A phenylalanine sits at the end of a mostly greasy loop in our target, ribosomal RNA large subunit methyltransferase H from Thermodesulfobacteriota. The site spans that loop, a second loop and neighboring helices that mix hydrophobic and charged side chains.

The target sequence: MKFKFIWIGRTKSAYLSQGINDYVNRLKHYAQIEIKEIKPKNKSSEISTLKETQRLEKSLTTGEYHIALDEKGKLFSTEALAKFLAELPKRGHKTITFFIGGPFGLEPKFLRKVDFVLSLSPLTFTHEMARIILLEQLYRVLTIWQGEKYHK

The starting binder, a 94-residue minibinder: GKKKKKKKFKFGADKIEERIDSLAKGKSGDKFLYAIILFLLQELIRQFADEKPKQVKKFVNKVLKRLKKLGFPSDDKEEKKVKKELKKLKKKNQ

The predicted pose of the binder on its target:
Amino acid sequence: MKFKFIWIGRTKSAYLSQGINDYVNRLKHYAQIEIKEIKPKNKSSEISTLKETQRLEKSLTTGEYHIALDEKGKLFSTEALAKFLAELPKRGHKTITFFIGGPFGLEPKFLRKVDFVLSLSPLTFTHEMARIILLEQLYRVLTIWQGEKYHK
Amino acid sequence: GKKKKKKKFKFGADKIEERIDSLAKGKSGDKFLYAIILFLLQELIRQFADEKPKQVKKFVNKVLKRLKKLGFPSDDKEEKKVKKELKKLKKKNQ
Repeated sequence: MKFKFIWIGRTKSAYLSQGINDYVNRLKHYAQIEIKEIKPKNKSSEISTLKETQRLEKSLTTGEYHIALDEKGKLFSTEALAKFLAELPKRGHKTITFFIGGPFGLEPKFLRKVDFVLSLSPLTFTHEMARIILLEQLYRVLTIWQGEKYHK
Repeated sequence: GKKKKKKKFKFGADKIEERIDSLAKGKSGDKFLYAIILFLLQELIRQFADEKPKQVKKFVNKVLKRLKKLGFPSDDKEEKKVKKELKKLKKKNQ
């Protein structure tokens, strides 16, 4: 099982970057982990979002299961998310790729091209916070798969 | 609508409590999970304090009490931010 994470820009907060690395290291005990950081091209809000979307579309890879993070996506309990993700390898998806937008989110056109749109919480997060929360959520999922009591 | 907002508060609160439960069972000094809990609490306050001030206040107090029993420090930057937001909530309600 491989988890890929594709997001826009570097994590600027040193504390968040340390936390992301910590959860990546935890996840590596259970799965292959790949992170791809797409460099932003422009600082203009509208143009940057469209160009970033084009870059994200180029990262869509045949055979992978693509999940975009968006606040309007489907909410799962941790247990339901664990069941949902566990079925994907059984359907032939050995790589699950998560997409996180920049400060202005992901374009609706891109959301329609992925296989699933996920919401981590009804709460609003910055794009950098979404990164660590996603990784922590996946760590909780993987500990459920292993029967560990991390989630209880 | 209003049904969605009521479900959003409970969902958010449940996810915070789930993480506190994990912190209680996890490794000593899991500072990143603690930081995530504080961030989620801060966002819960920001999103719902105007609409549900009594429910938010009650929940925040519950969370801070649980974290204190687990030995997490009151001088953490993120905990200080949460306490500051709680004080704003008290002033807003008079």

The binder meets the site with its first two helices and the loop between them. Each mutant is compared with the baseline, the best design up to that point. All structures and outcomes here come from computer models, and none has been checked at the bench.

## Methionine at 36

Is I36M a good idea or a bad idea for binding? A bad one: predicted affinity falls sharply. Binder I36, in helix 2, nestles against the target's Y23, I132 and E136, and with methionine the complex cannot be modelled reliably. The spot may need a compact, branched side chain more than a long, flexible one.

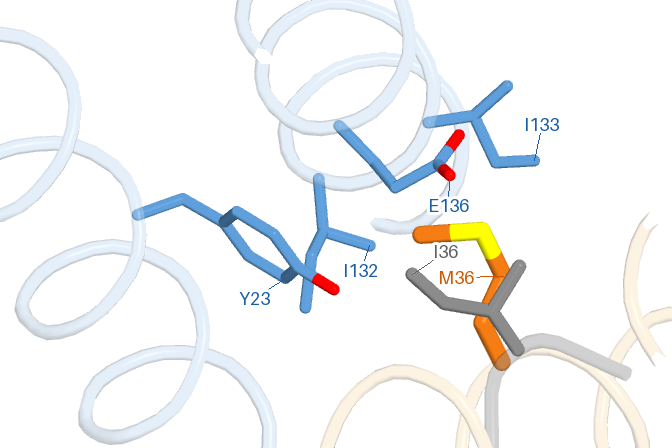
I36M beside target Y23, I132, I133 and E136, with the old side chain in gray, the new one in orange and target residues in blue. These views use one predicted model apiece and draw its polar contacts as dashes; some don't hold up in repeat predictions, and the text doesn't count them.

## The loop and both helices

Can K25M/D30E/L44I be regarded as beneficial? No, it is predicted to be very detrimental. In the binder's loop, D30 forms a salt bridge with target R26, which the longer glutamate only grazes. Binder position 25 has little contact either way, and I44 still touches target L123. The lost bridge is a plausible culprit, though binder I36 also leaves target Y23 and no mutation is isolated.

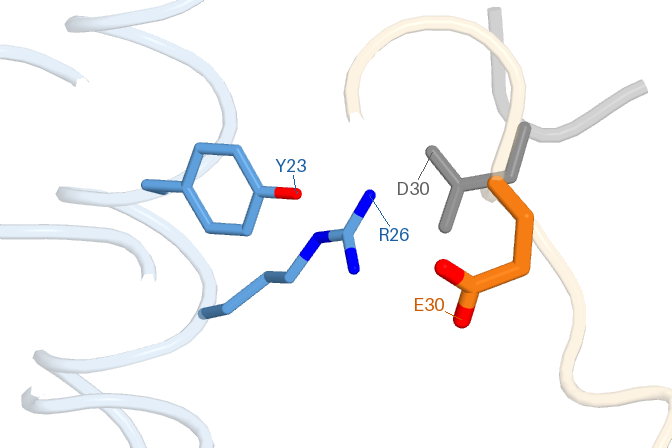
D30E with target Y23 and R26.

## Along helix 1

Does F11V/E18R/K25N bind tighter, looser or the same? Looser, in the model. Binder E18 hydrogen-bonds to target T78 and pairs with R140, whereas arginine turns to the target's E79 and H151. The smaller V11 keeps target L75 and P122 but loses F76, and N25 stays peripheral. The new contacts apparently fail to repay the old ones.

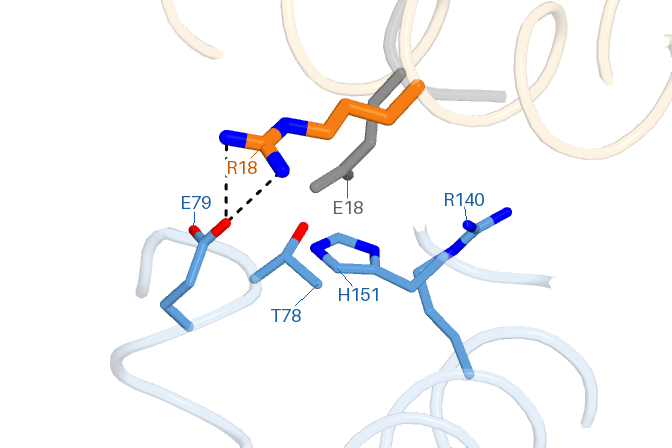
E18R with target T78, E79, R140 and H151.

## Leucine at 32

Does F32L fare better or worse than the baseline? Much worse, by prediction. Binder F32, in helix 2, lies across the target's Y15, Q18, G19 and D22, and the leucine mutant finds no dependable pose. The target's glycine leaves a flat patch on its helix, which a broad ring probably covers better than leucine can.

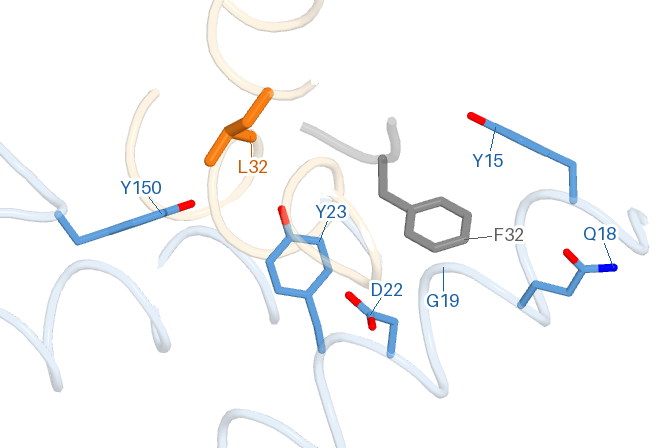
F32L, laid onto the baseline pose, with target Y15, Q18, G19, D22, Y23 and Y150.

## Arginine at 11

Does F11R sacrifice binding strength? No, predicted strength is about preserved, though the baseline stays. Binder F11 touches target L75, F76 and P122, while arginine keeps only L75. Binder K15 now leans on L75 too, perhaps offsetting this and other losses. The ring at 11 seems dispensable.

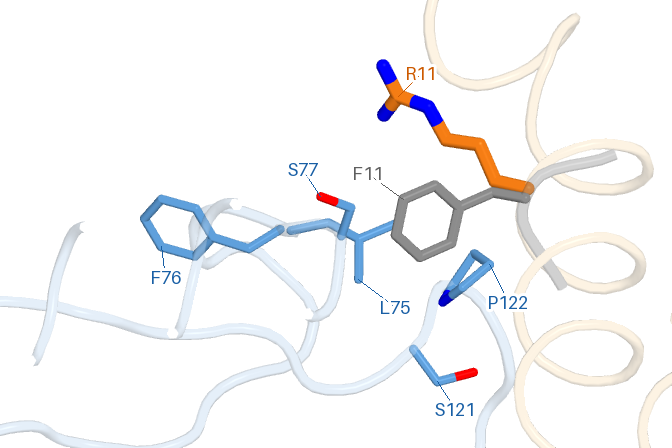
F11R with target L75, F76, S77, S121 and P122.

## Asparagine at 27

Is K27N a good idea or a bad one? Neither, really. Predicted binding holds steady, and the baseline is unchanged. Neither side chain at this binder loop position makes lasting contact with the target, so there is probably little to gain or lose.

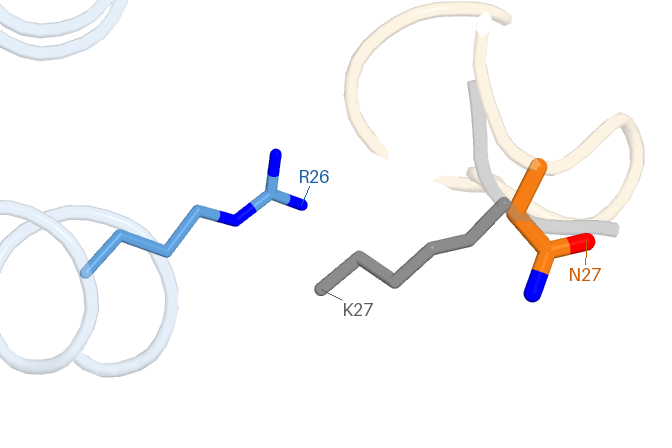
K27N with target R26.

## A glutamine and two arginines

Does R19Q/I36R/E43R benefit the interaction? No, the model finds it highly detrimental and cannot place the binder with confidence. The mutations remove binder R19's salt bridge to target E136, put a charge where I36 meets target Y23 and I132, and reverse the charge beside target L123. Any of these could contribute.

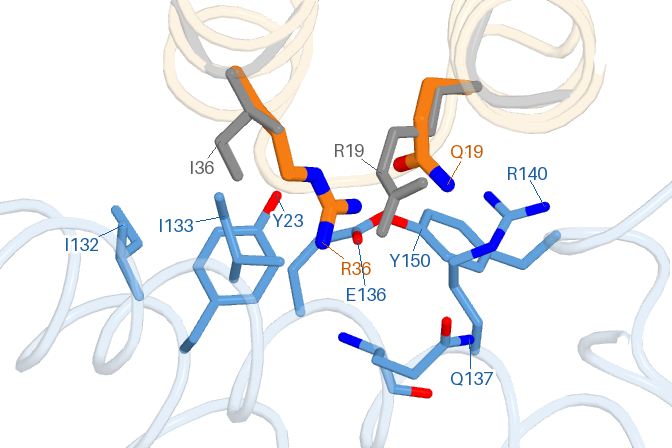
I36R and R19Q, laid onto the baseline pose, with target Y23, I132, I133, E136, Q137, R140 and Y150.

## Positions 18, 44 and 47

What is the verdict on E18Q/L44R/Q47M? Far looser predicted binding, with no trustworthy pose. Glutamine lacks the charge that pairs binder E18 with target R140. Binder L44 and Q47 both rest on target L123, an unlikely partner for an arginine. The blame cannot be divided among the three.

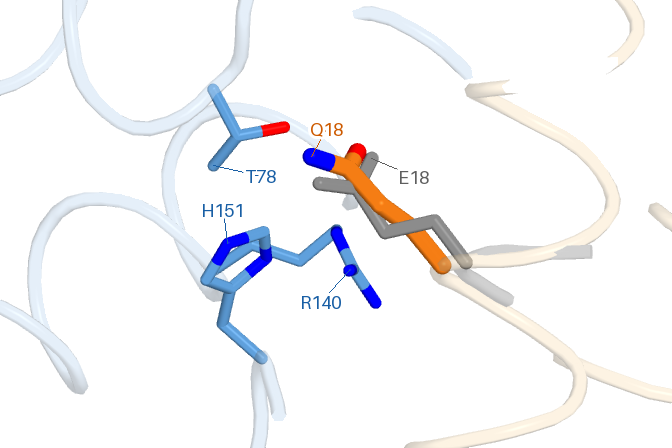
E18Q, laid onto the baseline pose, with target T78, R140 and H151.

## Two leucines and a tyrosine

Is K15L/L40Y/E43L better or worse than the baseline? Worse, computationally. Binder Y40 keeps leucine's contacts with target L123 and F125, and L43 extends from L123 to T124 and F125. But binder L15, now against target S121, cannot make lysine's hydrogen bonds to Q137 and the F76 backbone. That loss may outweigh the added packing.

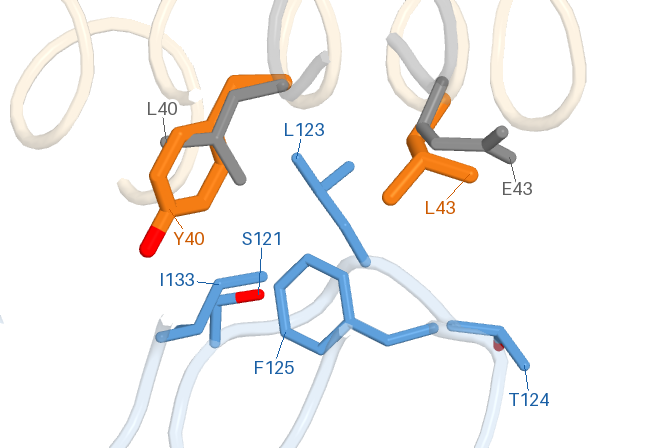
L40Y and E43L with target S121, L123, T124, F125 and I133.

## Two tyrosines and an isoleucine

Does F11Y/L33Y/L40I cost binding strength? Yes, a great deal is predicted to go, and the pose becomes uncertain. The mutations add a hydroxyl near target L75, F76 and P122, a bulky ring by E136, and a different branching pattern by L123 and F125. Without a reliable structure, the cause stays open.

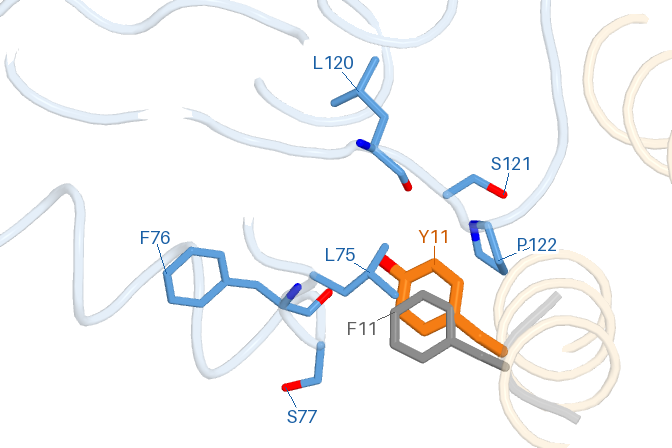
F11Y, laid onto the baseline pose, with target L75, F76, S77, L120, S121 and P122.

## Tryptophan at 18

How about E18W: good idea or bad? Bad, as predicted binding drops. Tryptophan still lies against target T78 and R140, but without glutamate's hydrogen bond and salt bridge, and binder I36 loses target Y23. This single mutation suggests that bulk is no substitute for an acid here.

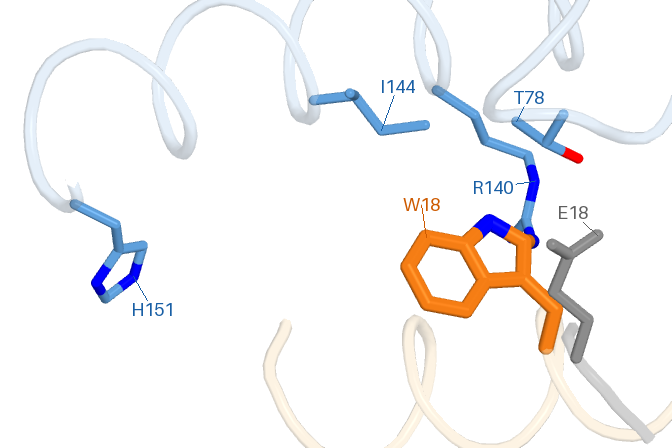
E18W with target T78, R140, I144 and H151.

## Lysine, serine and threonine

Can E18K/L33S/I36T be counted as helpful? No, it is expected to be very harmful, and no convincing complex emerges. Lysine would bring a positive charge toward target R140. Serine and threonine shrink the binder's hydrophobic face opposite target Y23, I132 and E136. Each is a plausible liability.

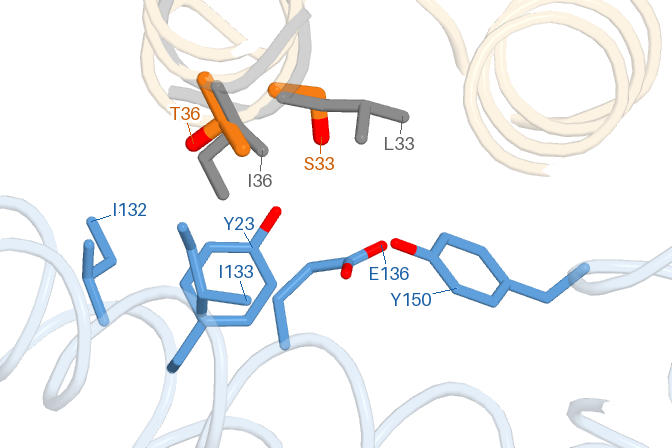
I36T and L33S, laid onto the baseline pose, with target Y23, I132, I133, E136 and Y150.

## Arginine at 36

Is I36R on its own tighter, looser or the same? Much looser by prediction, again with an unresolved pose. Target E136 might look like a partner for arginine, but binder I36 also sits against Y23 and I132. Together with the methionine result, this suggests a snug hydrophobic seat that long side chains fit poorly.

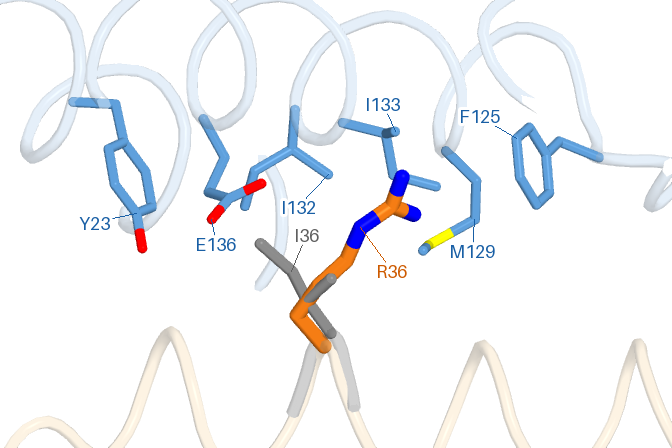
I36R, laid onto the baseline pose, with target Y23, F125, M129, I132, I133 and E136.

## Tryptophan at 31

With K31W, does the binder hold the target more firmly than the baseline does, or less? Less firmly, the model predicts. Binder K31, at the start of helix 2, hydrogen-bonds through its backbone to target Y15, while W31 makes no stable contact. Tryptophan has the same backbone atoms, so it may be nudging this end of the helix out of place.

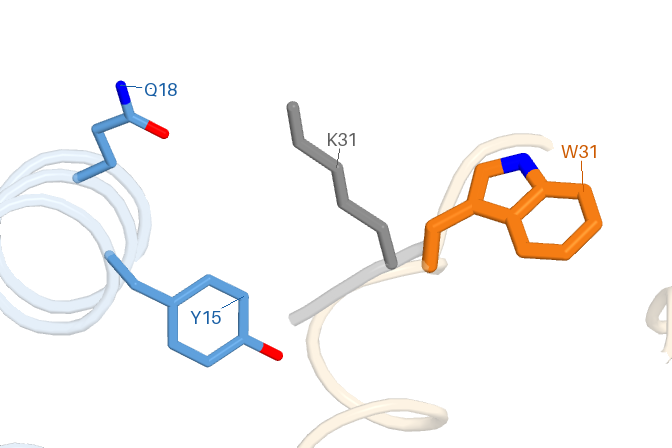
K31W with target Y15 and Q18.

## Isoleucine at 40

Does L40I alone give up binding strength? No, predicted strength improves, and this mutant becomes the baseline. Binder L40 touches target L123 and F125, whereas isoleucine keeps only F125, so the contacts don't explain the gain. The earlier setback with F11Y/L33Y/L40I now points toward the tyrosines, or the combination.

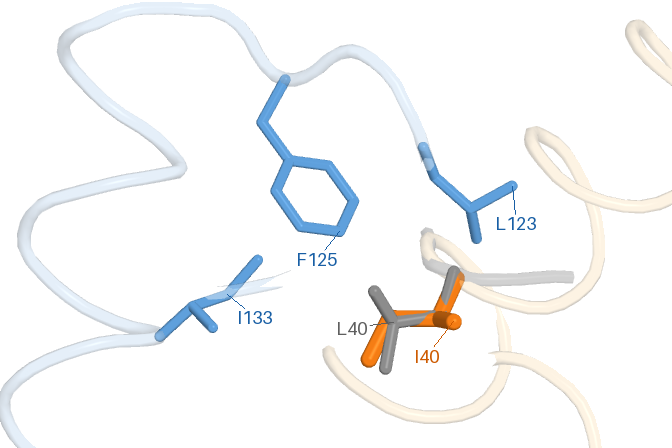
L40I with target L123, F125 and I133.

## Positions 12, 24 and 32

Is adding G12V/A24E/F32W a good idea? Yes, predicted affinity rises a lot, and all three are carried forward. Binder V12 reaches target P122 and L123, where glycine had no steady contact. Binder W32 keeps phenylalanine's footprint and adds target Y23, while position 24 stays clear of the target.

Elsewhere, binder Q47 gains a hydrogen bond to the target's T124 backbone, while binder K15 and K31 lose theirs to target T78 and Y15. The extra packing at 12 and 32 likely helps, but neither is tested alone.

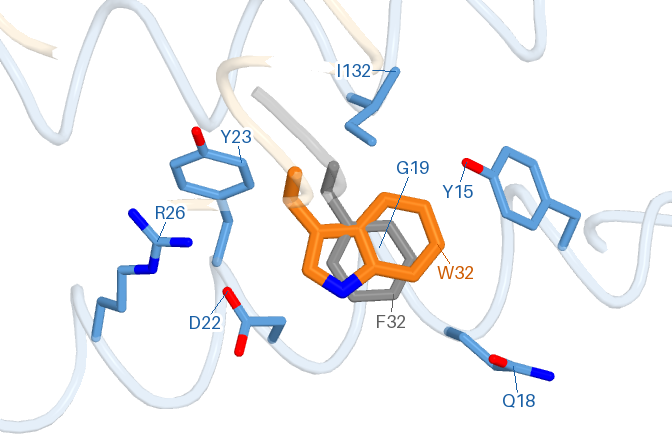
F32W with target Y15, Q18, G19, D22, Y23, R26 and I132.

## Arginine at 33

Is L33R beneficial for engaging the target? No, it is predicted to be strongly detrimental, so the baseline stands. Binder L33 rests against target E136 and hydrogen-bonds through its backbone to Y23. Arginine trades both for a salt bridge to target D22, which brings it near the like-charged R26. Binder K15 and E18 also lose their hydrogen bonds to target F76 and T78, suggesting that the disturbance spreads to helix 1.

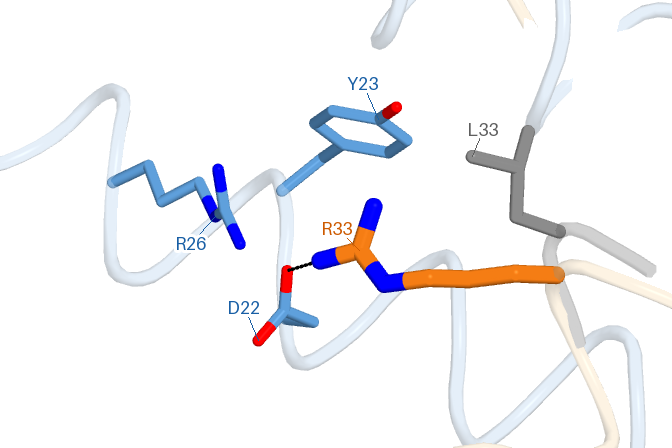
L33R with target D22, Y23 and R26, the baseline binder laid onto the mutant's pose.

## What the target wants

The best design overall is G12V/A24E/F32W/L40I, with a confidently modelled interface and far better predicted binding than the start.

Its sequence: GKKKKKKKFKFVADKIEERIDSLEKGKSGDKWLYAIILFILQELIRQFADEKPKQVKKFVNKVLKRLKKLGFPSDDKEEKKVKKELKKLKKKNQ

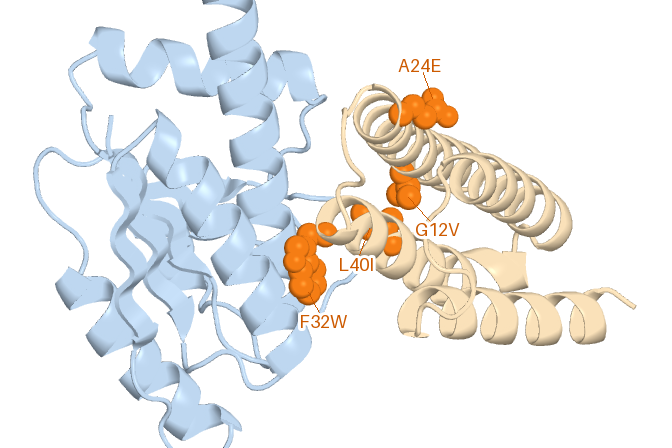
The whole final complex, with the target in pale blue, the binder in pale orange and side chains that differ from the start as orange spheres.

The predictions favor a hydrophobic face on binder helix 2. Position 32 wants a broad aromatic over target G19 and its neighbors, with tryptophan in the best design. Leucine at 33 and isoleucine at 36 suit the patch around target Y23, I132 and E136, and isoleucine beats leucine at 40, beside target F125. The best design also covers target P122 and L123 with a valine at binder position 12.

Around that face, the models favor matched polar partners, most clearly binder E18 with target T78 and R140. Binder K15 with target Q137 and the F76 backbone, R19 with target E136, and D30 with target R26 also look worth keeping, though they are only changed alongside other mutations. Binder positions 11 and 27 show some tolerance.

The predictions argue against shrinking the binder's ring at 32, putting long side chains at 36 or arginine at 33, and placing tryptophan at 18 or 31.